# Reading a minibinder interface, mutation by mutation

The target was an SgcJ/EcaC family oxidoreductase from Bacteroidota, or possibly one domain of it: MRCFLNLIFAIMLTNTAFSQSAISADERTIHQIVQDLQDGWNAKSGEQWAAHFADDHSYVVWTGLYMPHMNREQNAQAHNGLYNSVYKDMDTQFKVTQVRFIEPHVAMVHCLANSRYGDQPFPDYPQLLQTMLMVKKGDAWEIVSFHNLDIEYDKLLRKPEPTPEEKLAFAKENYPGWFR

The starting design was a 71-residue minibinder: KDYSRMFFESIARFVWKKNAKKYPELKGMEPTDDVIEKMADYLIENQSNSNDPKITQKIFEKVMKEFGLLK

Folding the sequences together gives this model.
């Protein structure tokens, strides 16, 4: 009886540890991809930004501009243009709020983001909501769809120019993943 | 296809959307392509942060004055 209990317990612990390790590895890879996106933006490198995109991906700009088919080089060059101008002094930070495995090789990823320019502090509330569909190909994960959404606090609060404090209060209630 | 230019012009349209509602003179107006192109040119030239409403509002007002849409 004692020997069988110890064997059953050891088998259950081994299987649980293996399953957690496999899920943790894919989630760690996905988090690293998001970190590489942030690092590419802050380094002003369109090539680093685009590196994890599939060579045929969909892209939605935060303005609502939609490109249903974009290759990796087109994505890199478009961002290089922005990094040489309107985003030259803009740093961003991303926070993954959800990784949802629809299938073992297909993940829906949600991030919140904000930005600063120069040496100013980052706002304490998110400004963008990002949704990515990622697909595992071999041992690598790729972004097949990137959708960036501007958080329109003025419409959500029904106030033309909400204060930072009003945005923060709304965000604490509606975007709790930003604060964890 | 110049995707970088498309990005800049989409930012200019967003700047119009955010600022035009602040001016009664512009109520119900849609921007012409020339207005959007000029706003995009200023965004490129001034290296404006598209998320800084003070900078983008100044660009908006400058373009509106140049086109005779504001005083």
């Amino acid at each position: 009886m004692r020997c069988f209990l110890n064997l059953i317990f050891a088998i259950m612990l081994t299987n649980t540890a293996f399953s957690q390790s496999a899920i943790s590895a894919d989630e760690r890879t996905i988090h690293q991809i998001v970190q590489d996106l942030q690092d590419g933006w802050n380094a002003k490198s369109g090539e680093q930004w685009a590196a994890h995109f599939a060579d045929d991906h969909s892209y939605v700009v935060w303005t609502g501009l939609y490109m249903p088919h974009m290759n990796r080089e087109q994505n890199a060059q478009a961002h290089n243009g922005l990094y040489n101008s309107v985003y030259k002094d803009m740093d961003t930070q991303f926070k993954v709020t959800q990784v949802r495995f629809i299938e073992p090789h297909v993940a829906m990823v949600h991030c919140l983001a904000n930005s600063r320019y120069g040496d100013q502090p980052f706002p304490d509330y998110p400004q963008l909501l990002q949704t990515m569909l990622m697909v595992k190909k071999g041992d690598a994960w790729e972004i097949v769809s990137f959708h960036n959404l501007d958080i329109e606090y003025d419409k959500l609060l029904r106030k033309p120019e909400p204060t930072p404090e009003e945005k923060l209060a709304f965000a604490k209630e509606n975007y709790p993943g930003w604060f964890r | 296809k110049d995707y970088s230019r498309m990005f800049f012009e989409s930012i200019a349209r967003f700047v119009w959307k955010k600022n035009a509602k602040k001016y009664p003179e512009l109520k119900g107006m849609e921007p012409t392509d020339d207005v959007i192109e000029k706003m995009a040119d200023y965004l490129i030239e001034n290296q404006s942060n598209s998320n800084d409403p003070k900078i983008t509002q100044k660009i908006f007002e400058k373009v509106m004055k140049e086109f005779g849409l504001l005083k």

The site centred on a largely nonpolar target surface that included Y59, V61, W62, L65, M67, M70, A78 and L82, with the acidic D150, E152 and D154 to one side. The binder's first helix lay across this surface, while the loop after its second helix reached target S85, M90 and Y117.

All structures and outcomes here were computed, and none was measured in an assay. Each trial was compared with the working design, the best variant up to that point.

## Trial 1: N49D

The loop mutation N49D left the ranking about the same and was not kept. Asparagine had rested against target M90 and Y117, whereas aspartate found no lasting partner. Binder N51 gained a hydrogen bond to target Y117, which may have offset the loss.

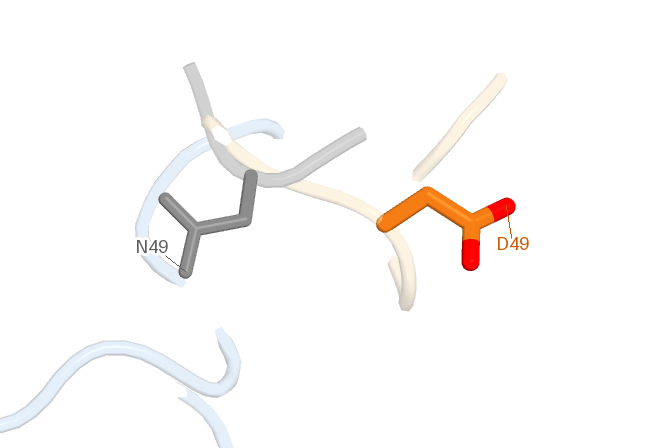
N49D, with the old binder laid onto the new pose, the old side chain gray and the new one orange; target residues, blue elsewhere, are too distant to be drawn. The close-ups each come from a single predicted structure, whose polar contacts are dashed; the discussion ignores those that don't recur across predictions.

## Trial 2: I11S

I11S, in the first helix, was predicted to weaken binding, so isoleucine stayed. It had packed against target W62, which serine only grazed. A small polar side chain probably could not cover that aromatic ring as a branched hydrocarbon did. The salt bridge from binder K21 to target D154 also disappeared.

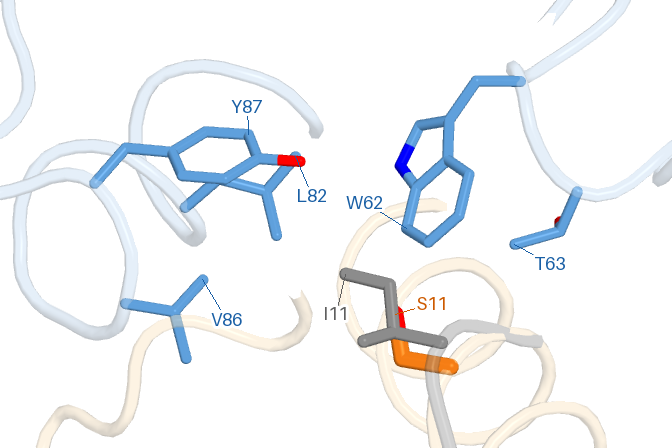
I11S with target W62, T63, L82, V86 and Y87.

## Trial 3: S4E

S4E, early in the first helix, had a neutral predicted effect and was set aside. Glutamate settled against target A78 and G81, which serine had only brushed, but binder F7 lost contact with target L65. Reaching more of the surface locally did not make a better design.

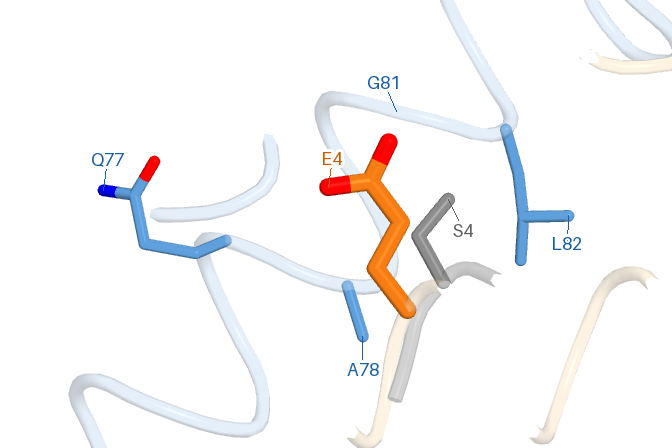
S4E beside target Q77, A78, G81 and L82.

## Trial 4: S10L

The first-helix mutation S10L ranked worse and was dropped. Serine had hydrogen-bonded to target T63 and fitted against both T63 and L65. The variant could not be placed reliably, so its contacts were unknown. Leucine lacks a hydroxyl and may also have been too bulky for this spot.

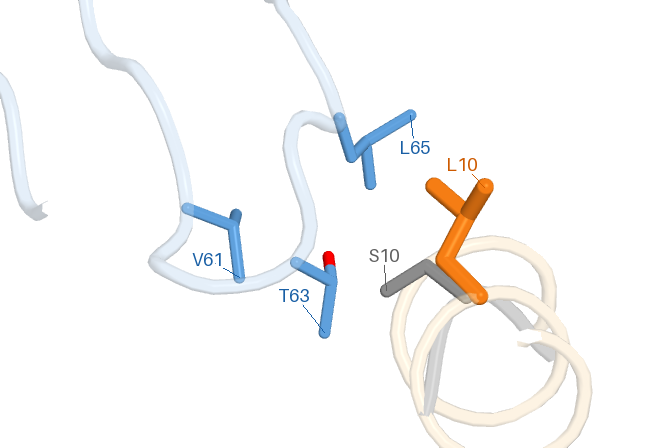
S10L laid onto the earlier design's pose, with target V61, T63 and L65.

## Trial 5: L26V

L26V, in the loop after the first helix, made little difference to predicted binding and was not adopted. Neither side chain made lasting contact with the target, as might be expected of a conservative swap away from the interface.

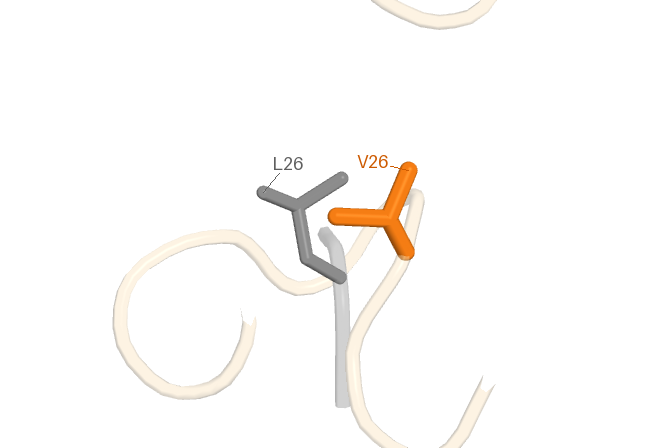
L26V, with no target residue near enough to be drawn.

## Trial 6: S50P

The loop mutation S50P ranked far better and entered the working design. Serine had only skimmed target W62, V86 and Y87, while proline packed against V86 and Y87. Elsewhere, the backbone of binder I44 gained a hydrogen bond to target S85, and binder Y3 and F14 reached target A78 and T63, respectively.

Proline offers a nonpolar ring and restricts the backbone, so it may have both matched this hydrophobic patch and steadied the loop.

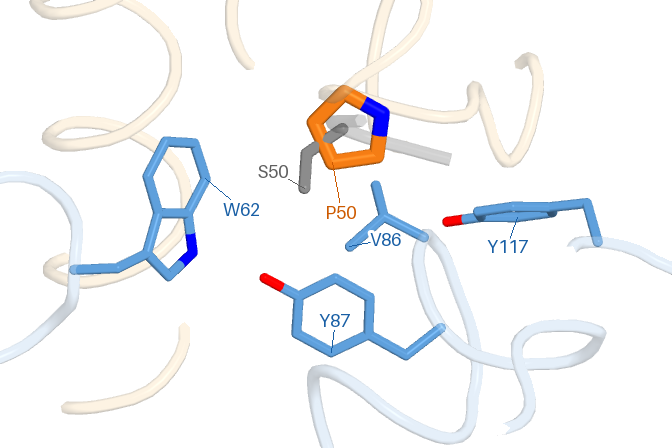
S50P with target W62, V86, Y87 and Y117.

## Trial 7: F14K and S48A

Together, F14K in the first helix and S48A in the loop were predicted to strengthen binding, and both were carried forward. Phenylalanine had lain against target W62, T63, D150 and E152. Lysine kept the W62 contact and formed a salt bridge with E152, while binder K18 lost its own bridge to that residue. Position 48 stayed marginal to the interface.

Lysine's hydrocarbon stem and charged tip plausibly suited an aromatic ring bordered by acids, but this trial could not divide the credit between the mutations.

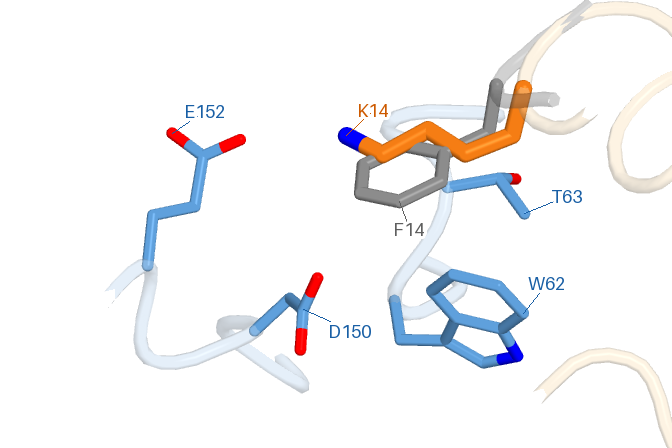
F14K with target W62, T63, D150 and E152.

## Trial 8: F7D

F7D, in the first helix, had a strongly negative predicted effect and was rejected. Phenylalanine had nestled among target Y59, V61, L65, M67, M70, A78, H79 and L82, of which aspartate retained only V61 and L82. The likely cost was twofold: the pocket was left underfilled, and a charge that prefers water sat in nonpolar surroundings.

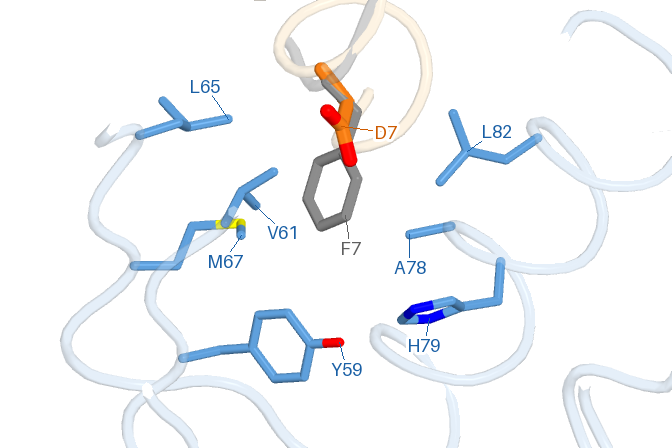
F7D among target Y59, V61, L65, M67, A78, H79 and L82.

## Trial 9: K18R

With K18R in the first helix, the design ranked better and became the working design. Lysine had no persistent target partner at this stage, whereas arginine lay against target W62 and formed a salt bridge with target D150. Its flat, charged guanidinium group probably suited this mix of ring and acid. Binder I11 also reached target Y87, and binder K21 hydrogen-bonded to the backbone of target P160.

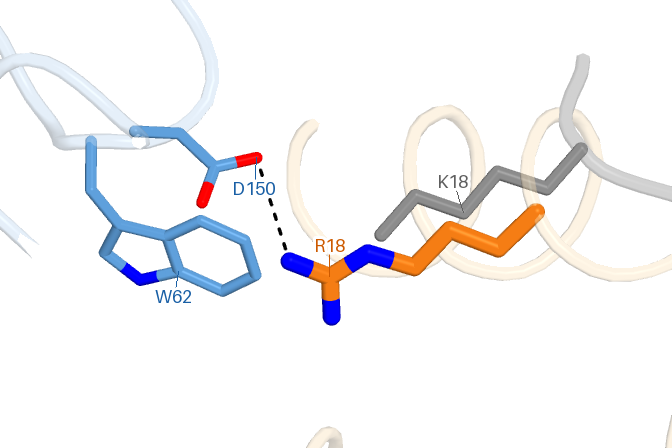
K18R beside target W62 and D150.

## Trial 10: R18M and I44T

R18M in the first helix, paired with I44T in the second, ranked far worse, and neither was kept. Methionine lost arginine's contacts with target W62 and D150. Threonine preserved the hydrogen bond to target S85, which came from the binder's backbone. The contacts pointed toward position 18, but an effect of I44T on the binder's own fold could not be excluded.

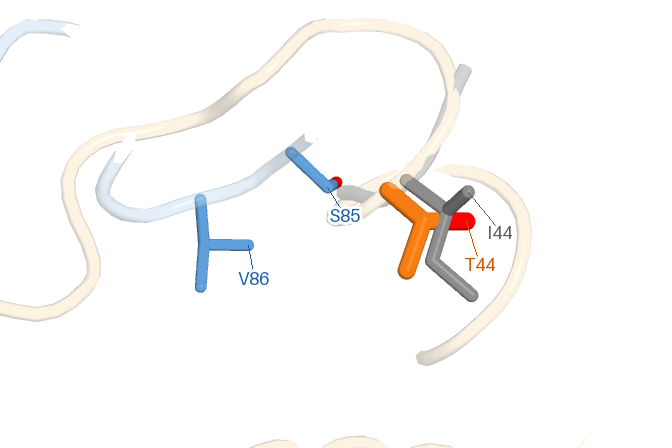
I44T beside target S85 and V86.

## Trial 11: K14L

K14L was predicted to weaken binding greatly, so lysine remained. Leucine still packed against target W62 and T63, but could not replace the salt bridges that lysine by now made with target D150 and E152. Binder I11 also slipped away from target W62 and Y87. This single mutation suggested that position 14 needed positive charge as well as packing.

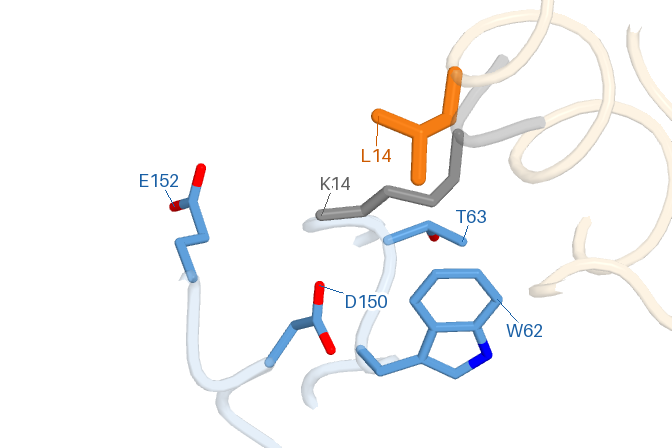
K14L with target W62, T63, D150 and E152.

## Trial 12: F7L and K14T

The first-helix pair F7L and K14T had a negative predicted effect and was discarded. Leucine held part of the phenylalanine pocket but no longer reached target Y59, M67, M70 or H79. Threonine touched target W62 without bridging to the nearby acids. Either the smaller anchor or the missing charge, or both, could have been responsible.

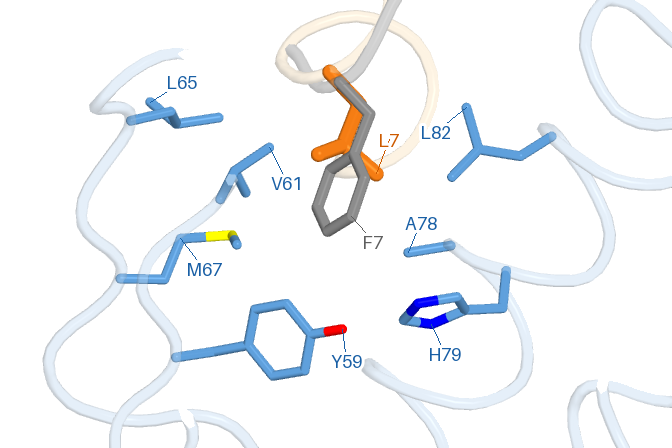
F7L among target Y59, V61, L65, M67, A78, H79 and L82.

## Trial 13: I11K

I11K ranked far worse than the working design and was not retained. Isoleucine had packed against target W62 and Y87. Lysine traded W62 for target T63 and added a hydrogen bond to Y87, while binder K14 lost its salt bridge to target D150. The new bond apparently did not repay those losses. As with serine, a polar residue seemed a poor fit beside these aromatic rings.

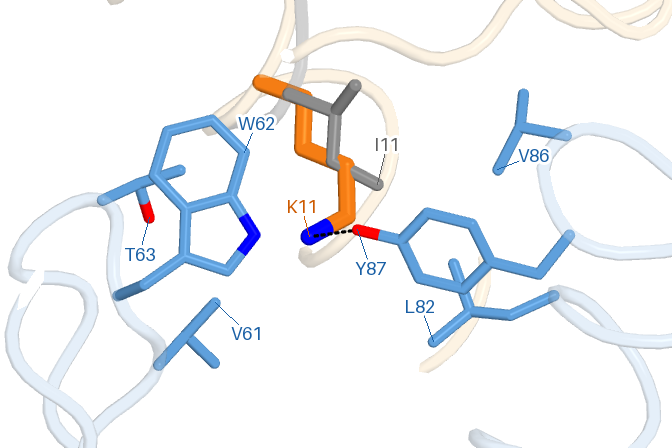
I11K with target V61, W62, T63, L82, V86 and Y87.

## Trial 14: N49L

For the loop mutation N49L, the predicted effect was strongly negative, and asparagine stayed. In the working design it hydrogen-bonded to target D89 and touched target M90 and Y117. Leucine kept only the Y117 contact.

Aspartate had given up packing here without penalty in trial 1, so lost packing alone was an unlikely explanation. The position may have preferred a small polar residue, or it may have mattered more once the loop had changed.

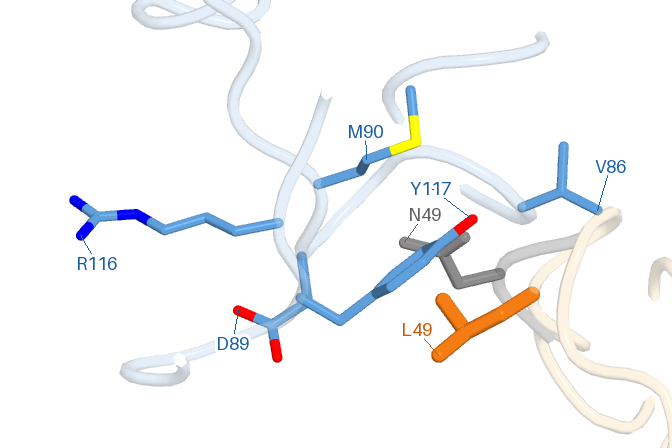
N49L with target V86, D89, M90, R116 and Y117.

## Trial 15: Y3N

Y3N, near the start of the first helix, was predicted to weaken binding and was dropped. Tyrosine had leaned on target M67, M70 and Q74, which asparagine scarcely reached, and binder S4 lost its hydrogen bond to the backbone of target A78. The methionines probably favored a larger, less polar neighbor.

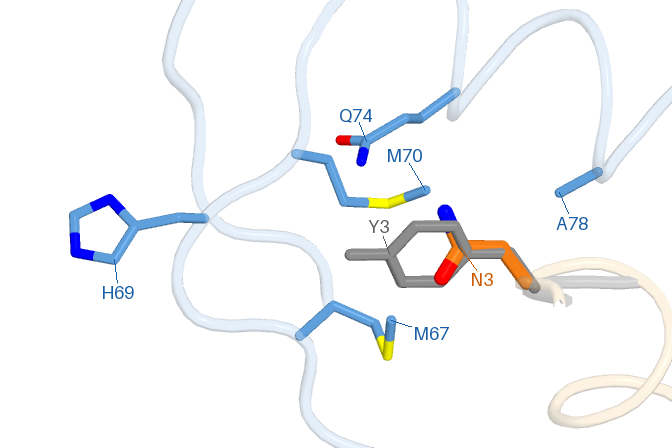
Y3N with target M67, H69, M70, Q74 and A78.

## Trial 16: Y3W and S10D

Combining Y3W and S10D in the first helix gave a design that ranked far worse, and neither mutation was kept. No dependable pose emerged, so the fate of tyrosine's packing and of serine's hydrogen bond to target T63 was unknown. Trouble at position 10 would have echoed trial 4, but the bulkier tryptophan could also have contributed.

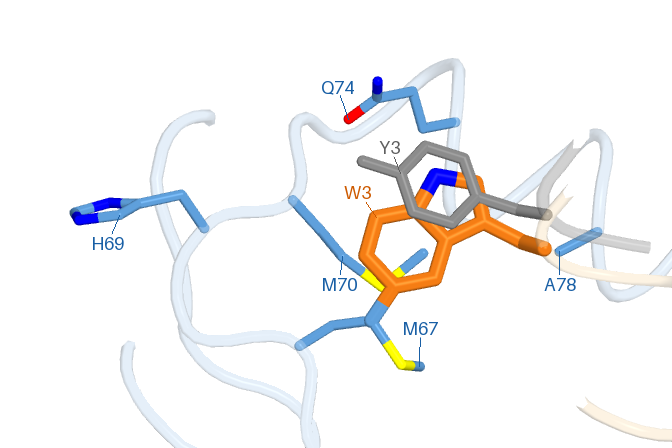
Y3W with target M67, H69, M70, Q74 and A78.

## Trial 17: A48L

A48L, in the loop, was predicted to weaken binding sharply, so alanine remained. Both side chains only grazed target V86, and the local contacts did not explain the result. Farther off, binder I11, K14 and R18 lost packing against target Y87, T63 and W62, respectively, so the added bulk may have shifted how the binder sat.

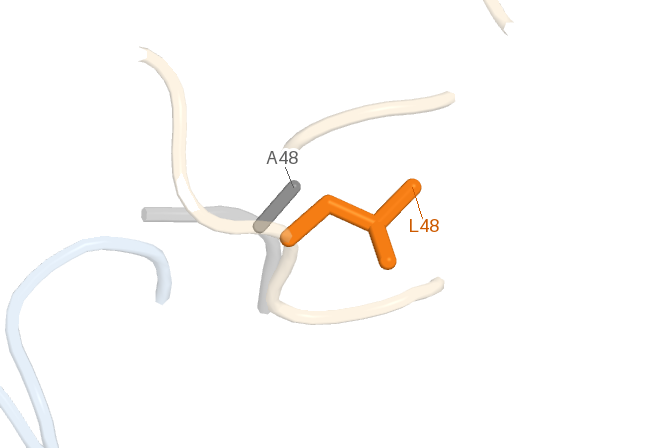
A48L, with no target residue close enough to be shown.

## Trial 18: Y3L

Y3L ranked about level with the working design, which kept its tyrosine. Leucine preserved the packing against target M67, M70 and Q74 and added target A78. Set beside Y3N, this suggested that nonpolar bulk mattered more here than an aromatic ring or a hydroxyl.

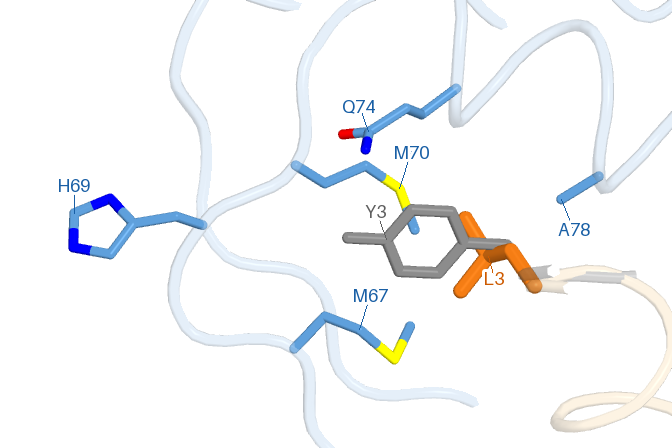
Y3L with target M67, H69, M70, Q74 and A78.

## The final design

The best design overall came from trial 9. It carried F14K, K18R, S48A and S50P, ranked far better than the start, and had a confidently predicted interface.

Its sequence was: KDYSRMFFESIARKVWKRNAKKYPELKGMEPTDDVIEKMADYLIENQANPNDPKITQKIFEKVMKEFGLLK

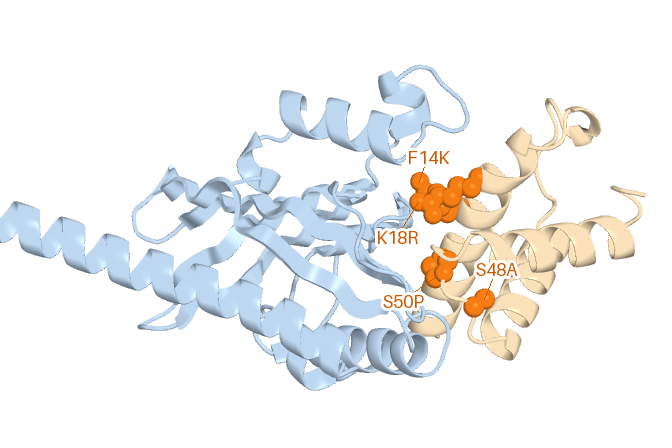
The whole final complex, with the target pale blue, the binder pale orange and the side chains that differ from the start as orange spheres.

## What this target wants from a binder

The predictions favored a helix with a hydrophobic face. Binder F7 filled the pocket around target V61, L65 and L82 with an aromatic ring, and binder I11 gave target W62 and Y87 a nonpolar partner. Binder position 3 accepted tyrosine or leucine against the target's methionines, while position 10 did best with the small serine beside target T63.

Farther along that helix, they favored long, positive side chains, with binder K14 and R18 lying against target W62 and pairing with the acidic patch at D150 and E152. In the binder's loop, they favored a small residue at 48, a small polar one at 49, and proline at 50 against target V86.

The changes to avoid, by these predictions, were an acid at binder position 7, polar or charged residues at 11, a short polar residue at 3, and leucine-like bulk at 10, 48 or 49. Removing the positive charge at 14 was also disfavored, as it probably was at 18, although that loss was tested only alongside another mutation.